Biochemist: The target is ribose 5-phosphate isomerase B: MKIFIGSDHAGFGVKGELIEYLKSLPYEAFDCGPYEYNHEDDYPDFISQVAREVSNDPLNSRGIILGFSGQGEAMVANRFPNVRCAVFYGGTKHILTLSREHNDANMLSIGAHFVTTQEAKQAVELWLHTDFTNEERHIRRIKKIEQYD

The starting nanobody, numbered sequentially along its chain, is: EVQLVESGGGLVQPGGSLRLSCAASGFTISKAYMSWVRQAPGKGLEWIGRILLSGDAVYNPSLKSLVTISRDNSKNTLYLQMNSLRAEDTATYYCAKESKGVGPSESGLSGLDYWGQGTTVTVSS

Predicted complex (target, then binder):
Amino acid sequence: MKIFIGSDHAGFGVKGELIEYLKSLPYEAFDCGPYEYNHEDDYPDFISQVAREVSNDPLNSRGIILGFSGQGEAMVANRFPNVRCAVFYGGTKHILTLSREHNDANMLSIGAHFVTTQEAKQAVELWLHTDFTNEERHIRRIKKIEQYD
Amino acid sequence: EVQLVESGGGLVQPGGSLRLSCAASGFTISKAYMSWVRQAPGKGLEWIGRILLSGDAVYNPSLKSLVTISRDNSKNTLYLQMNSLRAEDTATYYCAKESKGVGPSESGLSGLDYWGQGTTVTVSS
């Protein structure tokens, strides 16, 4: 499983911590930038790189993207075919489990200003280890989403 | 050295509940991925679920409503709570430790390198 990760300036610090965390585990992690802090950067420039990689290989890749609230990043990601991006900005972790079990989400957008670094690590861990259930009703609904690609 | 000792098995009535324990030594349980696995008589191994480093658990979907995995880090002990037990839940129950993390595409049995001796649960009416 290849894991692509990207952010804007708002997610830069948490992205760095997540990369170190993922590399301490048996994951193949790829940093799509930014590689230096720039308070004036624009999230589509980096998020699109993550979304493109997942779009091209949705079964064998995952994307983790970080911004202020995570909302704009998810909007960018979901413009790419075969991408299903969920958002997490704190609250119940059950939403992470559901995004995998029901929606086969292949990208996770994290609102870095609404979670601690530890919460972000725990969210990513839970999300990556939760399997899609492969129930017919979920598969059918996902295929309908793909009609809009 | 890594050691895992399961306990809490025994005879229980259908509809009953049981909590199994797995006492771990030789490593810090909060820094390891651990699983519960069972084997019914004459059957293969069935993965029940895994506890994550955070303490969250992921489960075999067919068992999710019947089981809860937890741990007590101060006692270095993993738990399996089972409710509404049925005759088909009769099995030997094992705890197991991974030597490496396993990717999300696995059945949950891959990479379980250290196993306990098991504890037997019999559900009989």
């Amino acid at each position: 499983m290849k894991i692509f990760i990207g952010s804007d300036h708002a997610g830069f610090g948490v992205k760095g911590e997540l990369i170190e965390y993922l590399k301490s585990l048996p994951y193949e992690a790829f940093d799509c930038g930014p590689y230096e802090y720039n308070h004036e950067d624009d999230y589509p420039d980096f998020i699109s790189q993550v979304a493109r990689e997942v779009s091209n290989d949705p079964l064998n890749s995952r994307g983790i993207i970080l911004g202020f609230s995570g909302q704009g990043e998810a909007m960018v990601a979901n413009r790419f075919p075969n991408v299903r991006c969920a958002v997490f900005y704190g609250g119940t972790k059950h939403i992470l489990t559901l995004s995998r079990e029901h929606n086969d989400a292949n990208m996770l957008s994290i609102g870095a200003h609404f979670v601690t670094t530890q919460e972000a690590k725990q969210a990513v861990e839970l999300w990556l280890h939760t399997d899609f259930t492969n129930e017919e009703r979920h598969i059918r609904r996902i295929k309908k989403i793909e009609q809009y690609d | 050295e890594v050691q895992l000792v399961e306990s809490g098995g025994g005879l229980v009535q259908p509809g009953g509940s049981l909590r199994l324990s797995c006492a771990a030594s030789g490593f810090t349980i909060s820094k390891a991925y651990m699983s519960w696995v069972r084997q019914a008589p004459g059957k293969g191994l069935e993965w029940i679920g895994r506890i994550l480093l955070s303490g969250d658990a992921v489960y075999n979907p067919s068992l999710k409503s019947l089981v809860t995995i937890s741990r007590d880090n101060s006692k270095n002990t993993l738990y399996l709570q089972m409710n509404s037990l049925r005759a088909e839940d009769t099995a030997t129950y094992y705890c197991a430790k991974e030597s490496k993390g396993v990717g999300p595409s696995e059945s949950g049995l891959s990479g379980l390198d250290y196993w306990g001796q098991g504890t037997t649960v019999t559900v009989s009416s």

Structural biologist: Every structure and every effect on binding here comes from computation, not experiment.

Biochemist: Is binding impaired by changing the nanobody with p.Leu53His, p.Val102Thr and p.Pro104Tyr together?

Structural biologist: Yes, it's predicted to be impaired. In the starting design, our reference, Leu53 in CDR2 rests against target Glu125 and makes a backbone hydrogen bond with it. In CDR3, Val102 has a backbone hydrogen bond with target His129, and Pro104 meets target Leu128. The variant can't be placed reliably, and no single change can be blamed.

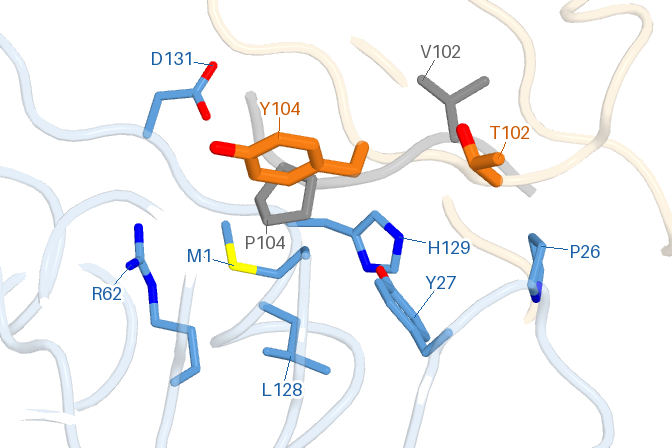
The changes p.Pro104Tyr and p.Val102Thr near target Leu128 and His129, with old side chains gray, new ones orange and target residues blue. Only one of the repeated predictions is pictured each time, with dashes for its possible hydrogen bonds; only those that persist from model to model count as bonds in the text.

Biochemist: Rank p.Gly101Ile against the reference: which binds more strongly?

Structural biologist: Neither; they're predicted to be equivalent. Gly101 in CDR3 only grazes target Pro26. Isoleucine settles against that ring, but the added contact apparently counts for little, so glycine stays.

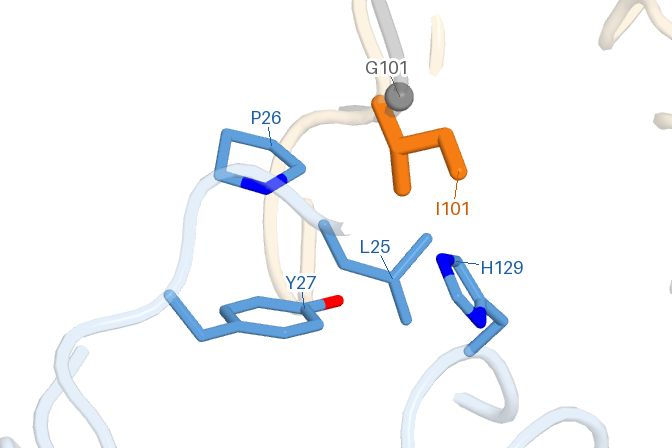
The change p.Gly101Ile beside target Pro26 and Tyr27.

Biochemist: What does p.Ser54His do to the strength of the complex?

Structural biologist: Nothing notable in the model. Ser54 in CDR2 touches Gln122 and hydrogen-bonds to Glu125 on a target helix. Histidine lies against both and keeps a hydrogen bond to Glu125, but loses the backbone one, perhaps an even trade.

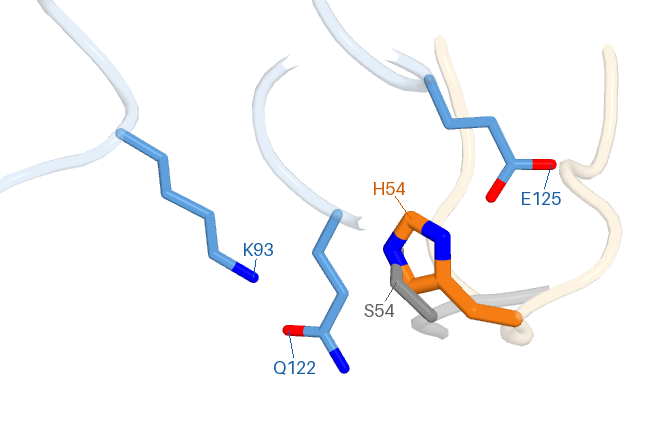
The change p.Ser54His with target Gln122 and Glu125.

Biochemist: What's the binding outcome of p.Leu52Tyr?

Structural biologist: A large predicted reduction. Leu52 in CDR2 nestles among target Glu125, Leu126 and His129. With tyrosine, no dependable arrangement emerges; its bigger, polar-tipped ring may not fit there.

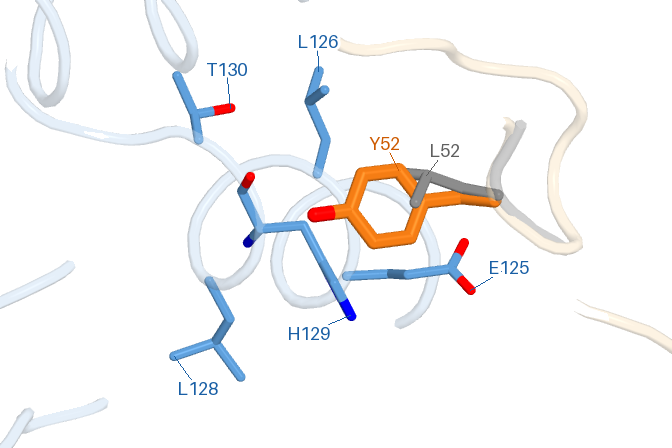
The p.Leu52Tyr variant laid onto the reference pose, near target Glu125, Leu126 and His129.

Biochemist: Does the p.Ser54Leu variant hold on to the target more tightly?

Structural biologist: Seemingly yes, far more tightly by prediction, and it becomes the reference. Leucine gives up serine's side-chain hydrogen bond but spreads across target Tyr21, Lys121, Gln122 and Glu125, with backbone hydrogen bonds to the last two. The aromatic ring and the carbon stems of those polar residues probably offer a hydrophobic patch. Elsewhere, binder Pro104 gains contact with target Tyr27, while binder Tyr33 and Leu53 stop leaning on Glu125.

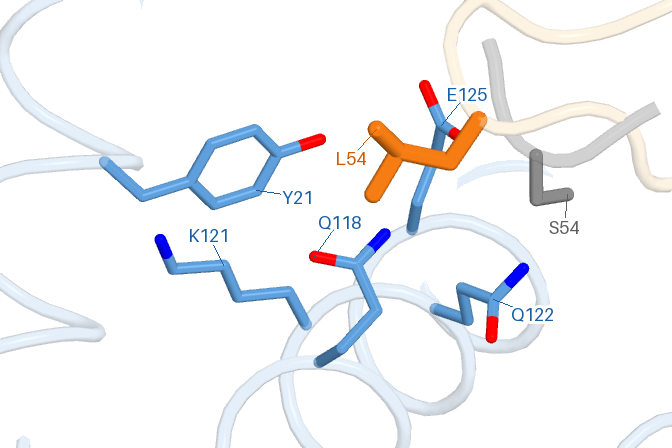
The change p.Ser54Leu among target Tyr21, Lys121, Gln122 and Glu125.

Biochemist: Would p.Leu54Val, p.Gly55Arg and p.Asp56Gln together be a gain or a loss for binding?

Structural biologist: A large predicted loss, with no trustworthy placement. Valine may fall short of Leu54's patch, arginine adds bulk where Gly55 skims target Glu125, and glutamine lacks the charge behind Asp56's salt bridge to target Lys93. Any of these could contribute.

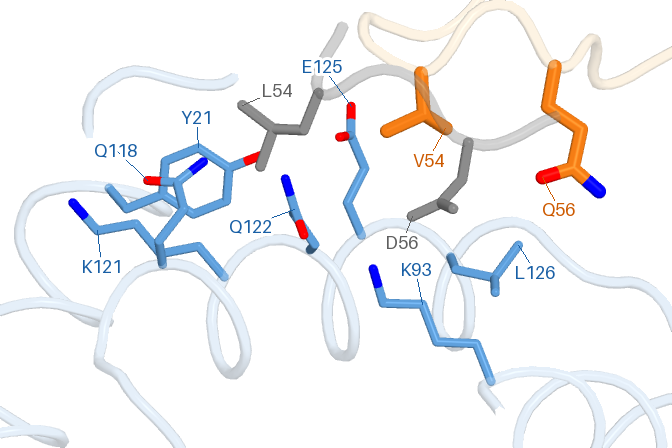
The changes p.Leu54Val and p.Asp56Gln with target Tyr21, Lys93 and Glu125.

Biochemist: Is binding impaired by p.Pro104Ile?

Structural biologist: No, it's predicted to be preserved. Isoleucine covers the same target Met1, Tyr27 and Leu128 as proline, and binder Asp56 picks up contact with target Leu126. Either nonpolar side chain seems to suit this hydrophobic surface. Proline stays.

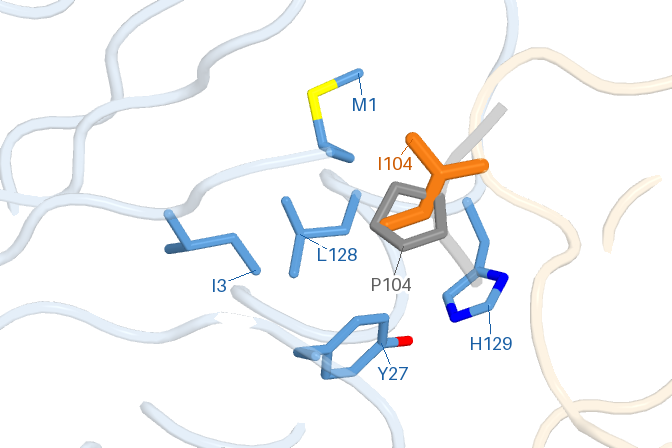
The change p.Pro104Ile against target Met1, Tyr27 and Leu128.

Biochemist: Which binds more strongly, the p.Asp113Ala design or the reference?

Structural biologist: They look equivalent in the model. Neither side chain at this CDR3 position makes lasting contact with the target, which probably explains it.

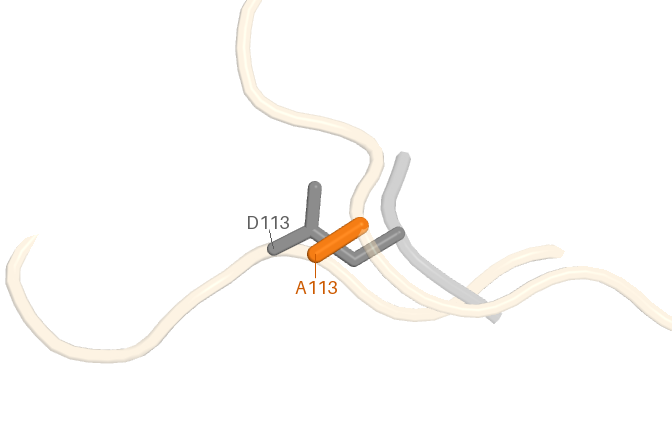
The change p.Asp113Ala, with no target residue close enough to draw.

Biochemist: What do p.Leu52Ile, p.Leu53Ala and p.Pro104Leu do to the strength of the complex?

Structural biologist: They're predicted to weaken it greatly, leaving the new contacts uncertain. Isoleucine branches nearer the backbone and might spoil Leu52's fit against the target helix. But the design also shortens Leu53 and replaces the proline beside target Tyr27, so the cause is unresolved.

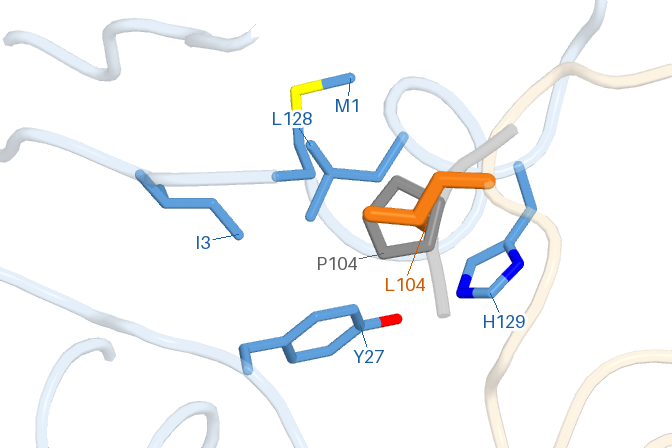
The change p.Pro104Leu near target Met1, Tyr27 and Leu128.

Biochemist: What's the binding outcome of p.Leu54Thr, p.Gly101Glu and p.Glu106Ser?

Structural biologist: A large computed reduction. Threonine adds a hydrogen bond to target Glu125 but loses Tyr21, Lys121 and the backbone bond to Gln122. Binder positions 101 and 106 merely brush target Pro26 and Asp131, respectively, before and after. That makes position 54 the likeliest cause, though it isn't isolated.

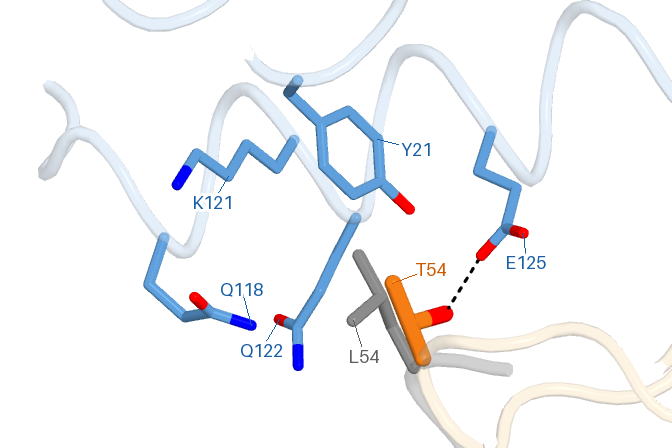
The change p.Leu54Thr with target Tyr21, Lys121, Gln122 and Glu125.

Biochemist: Does the design with p.Glu98Ser, p.Gly101Lys and p.Glu106Ser hold on more tightly?

Structural biologist: By prediction, yes, and all three changes join Leu54 in the new reference. The contacts don't explain it: position 98 has no persistent partner either way, Lys101 loses glycine's faint touch on target Pro26, and position 106 still just skims target Asp131. A more positive CDR3 might help, but that's conjecture.

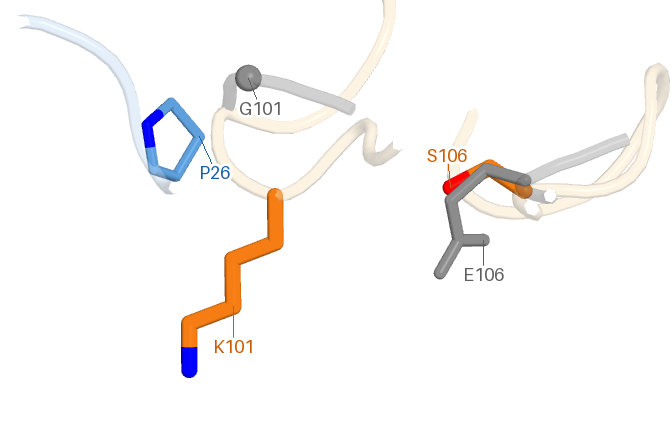
The changes p.Glu106Ser and p.Gly101Lys with target Pro26.

Biochemist: On this reference, would p.Leu52Tyr be a gain or a loss?

Structural biologist: Again a large predicted loss. Leucine's seat among target Glu125, Leu126 and His129 gives way to an unreliable placement, suggesting the altered CDR3 can't compensate for a poor fit here.

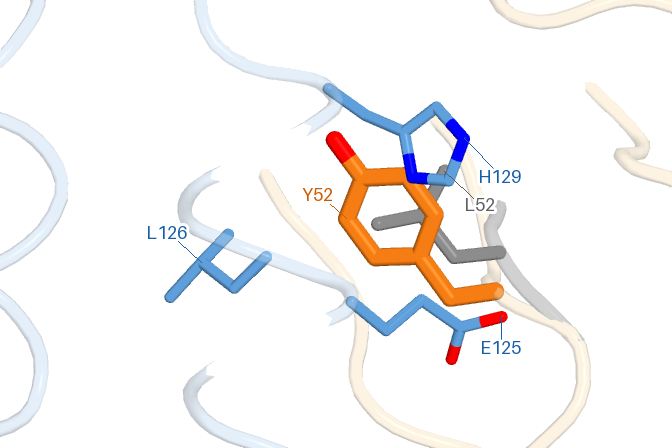
The p.Leu52Tyr variant overlaid on the reference pose, beside target Glu125, Leu126 and His129.

Biochemist: Is binding impaired by p.Leu54Ser?

Structural biologist: Yes, modelled binding is impaired. Serine recovers its hydrogen bond to target Glu125, which also regains a hydrogen bond from binder Tyr33 and packing from binder Leu53. Yet position 54 loses target Tyr21 and Lys121, and its backbone bond to Gln122. Leucine's broader coverage seems to be worth more.

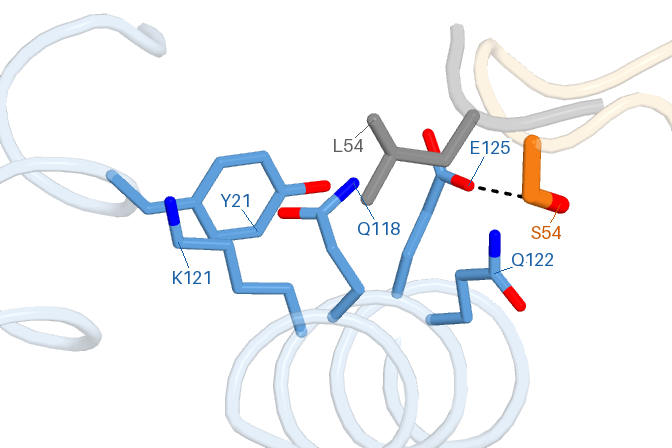
The change p.Leu54Ser among target Tyr21, Lys121, Gln122 and Glu125.

Biochemist: Rank p.Leu53Ser against the reference: which binds more strongly?

Structural biologist: The reference is predicted to. Both residues make the backbone hydrogen bond with target Glu125, and binder Tyr33 even gains a hydrogen bond to that glutamate, so the contacts don't account for the drop. Leucine may help shape CDR2.

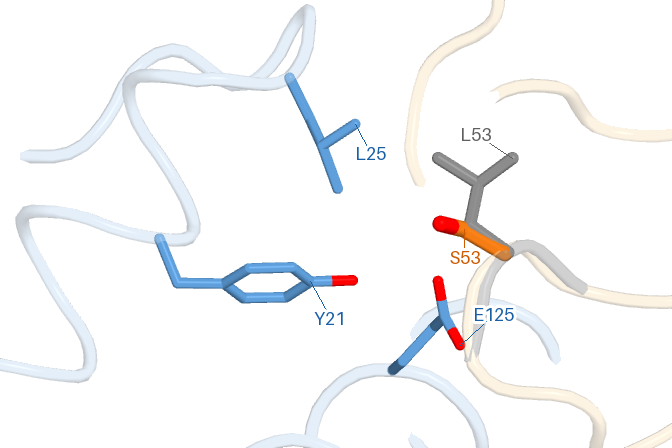
The change p.Leu53Ser near target Tyr21, Leu25 and Glu125.

Biochemist: What does p.Lys100Glu do to the strength of the complex?

Structural biologist: Nothing notable is predicted, so lysine stays. Either residue scarcely reaches target Pro26. Tolerance of this charge reversal argues against a simple rule that a more positive CDR3 is better.

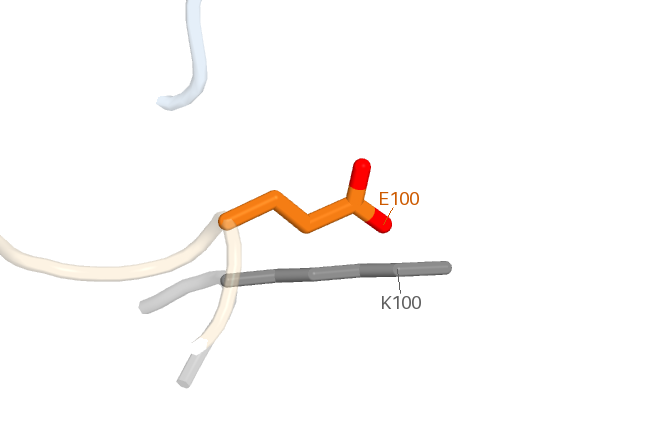
The change p.Lys100Glu, with no target residue near enough to show.

Biochemist: Which design is best overall?

Structural biologist: The one carrying p.Ser54Leu, p.Glu98Ser, p.Gly101Lys and p.Glu106Ser. Its predicted binding is far better than the starting design's, with moderate confidence in the interface. Its sequence is: EVQLVESGGGLVQPGGSLRLSCAASGFTISKAYMSWVRQAPGKGLEWIGRILLLGDAVYNPSLKSLVTISRDNSKNTLYLQMNSLRAEDTATYYCAKSSKKVGPSSSGLSGLDYWGQGTTVTVSS

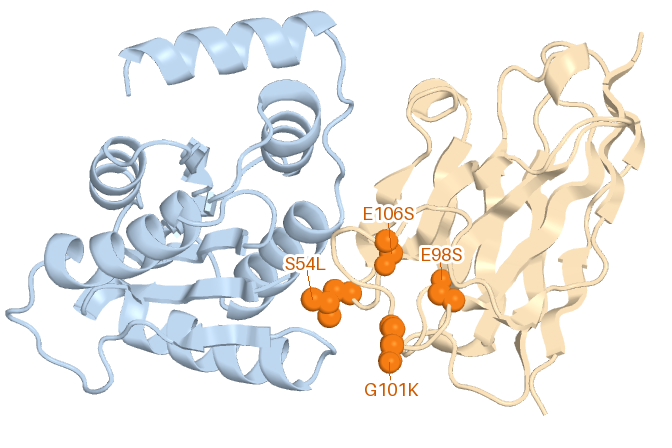
The final complex, with the target pale blue, the binder pale orange and side chains that differ from the start as orange spheres.

Biochemist: So what does this target want from a binder?

Structural biologist: The predictions favor CDR2 leucines along the target helix around Glu125. Binder Leu52 fits by target Leu126 and His129, Leu53 makes a backbone bond to Glu125, and Leu54 reaches target Tyr21 and Lys121. At binder position 104, nonpolar proline or isoleucine suits target Met1, Tyr27 and Leu128.

The model also retains binder Tyr33 against target His129, and salt bridges from binder Asp56 and framework Lys64 to target Lys93 and Glu101, respectively, though no design isolates their value. Single changes at binder positions 100, 101 and 113 matter little, and the CDR3 trio is supported only as a set. The predictions favor avoiding tyrosine at 52, serine at 53, and trading leucine's reach at 54 for a polar side chain's hydrogen bond.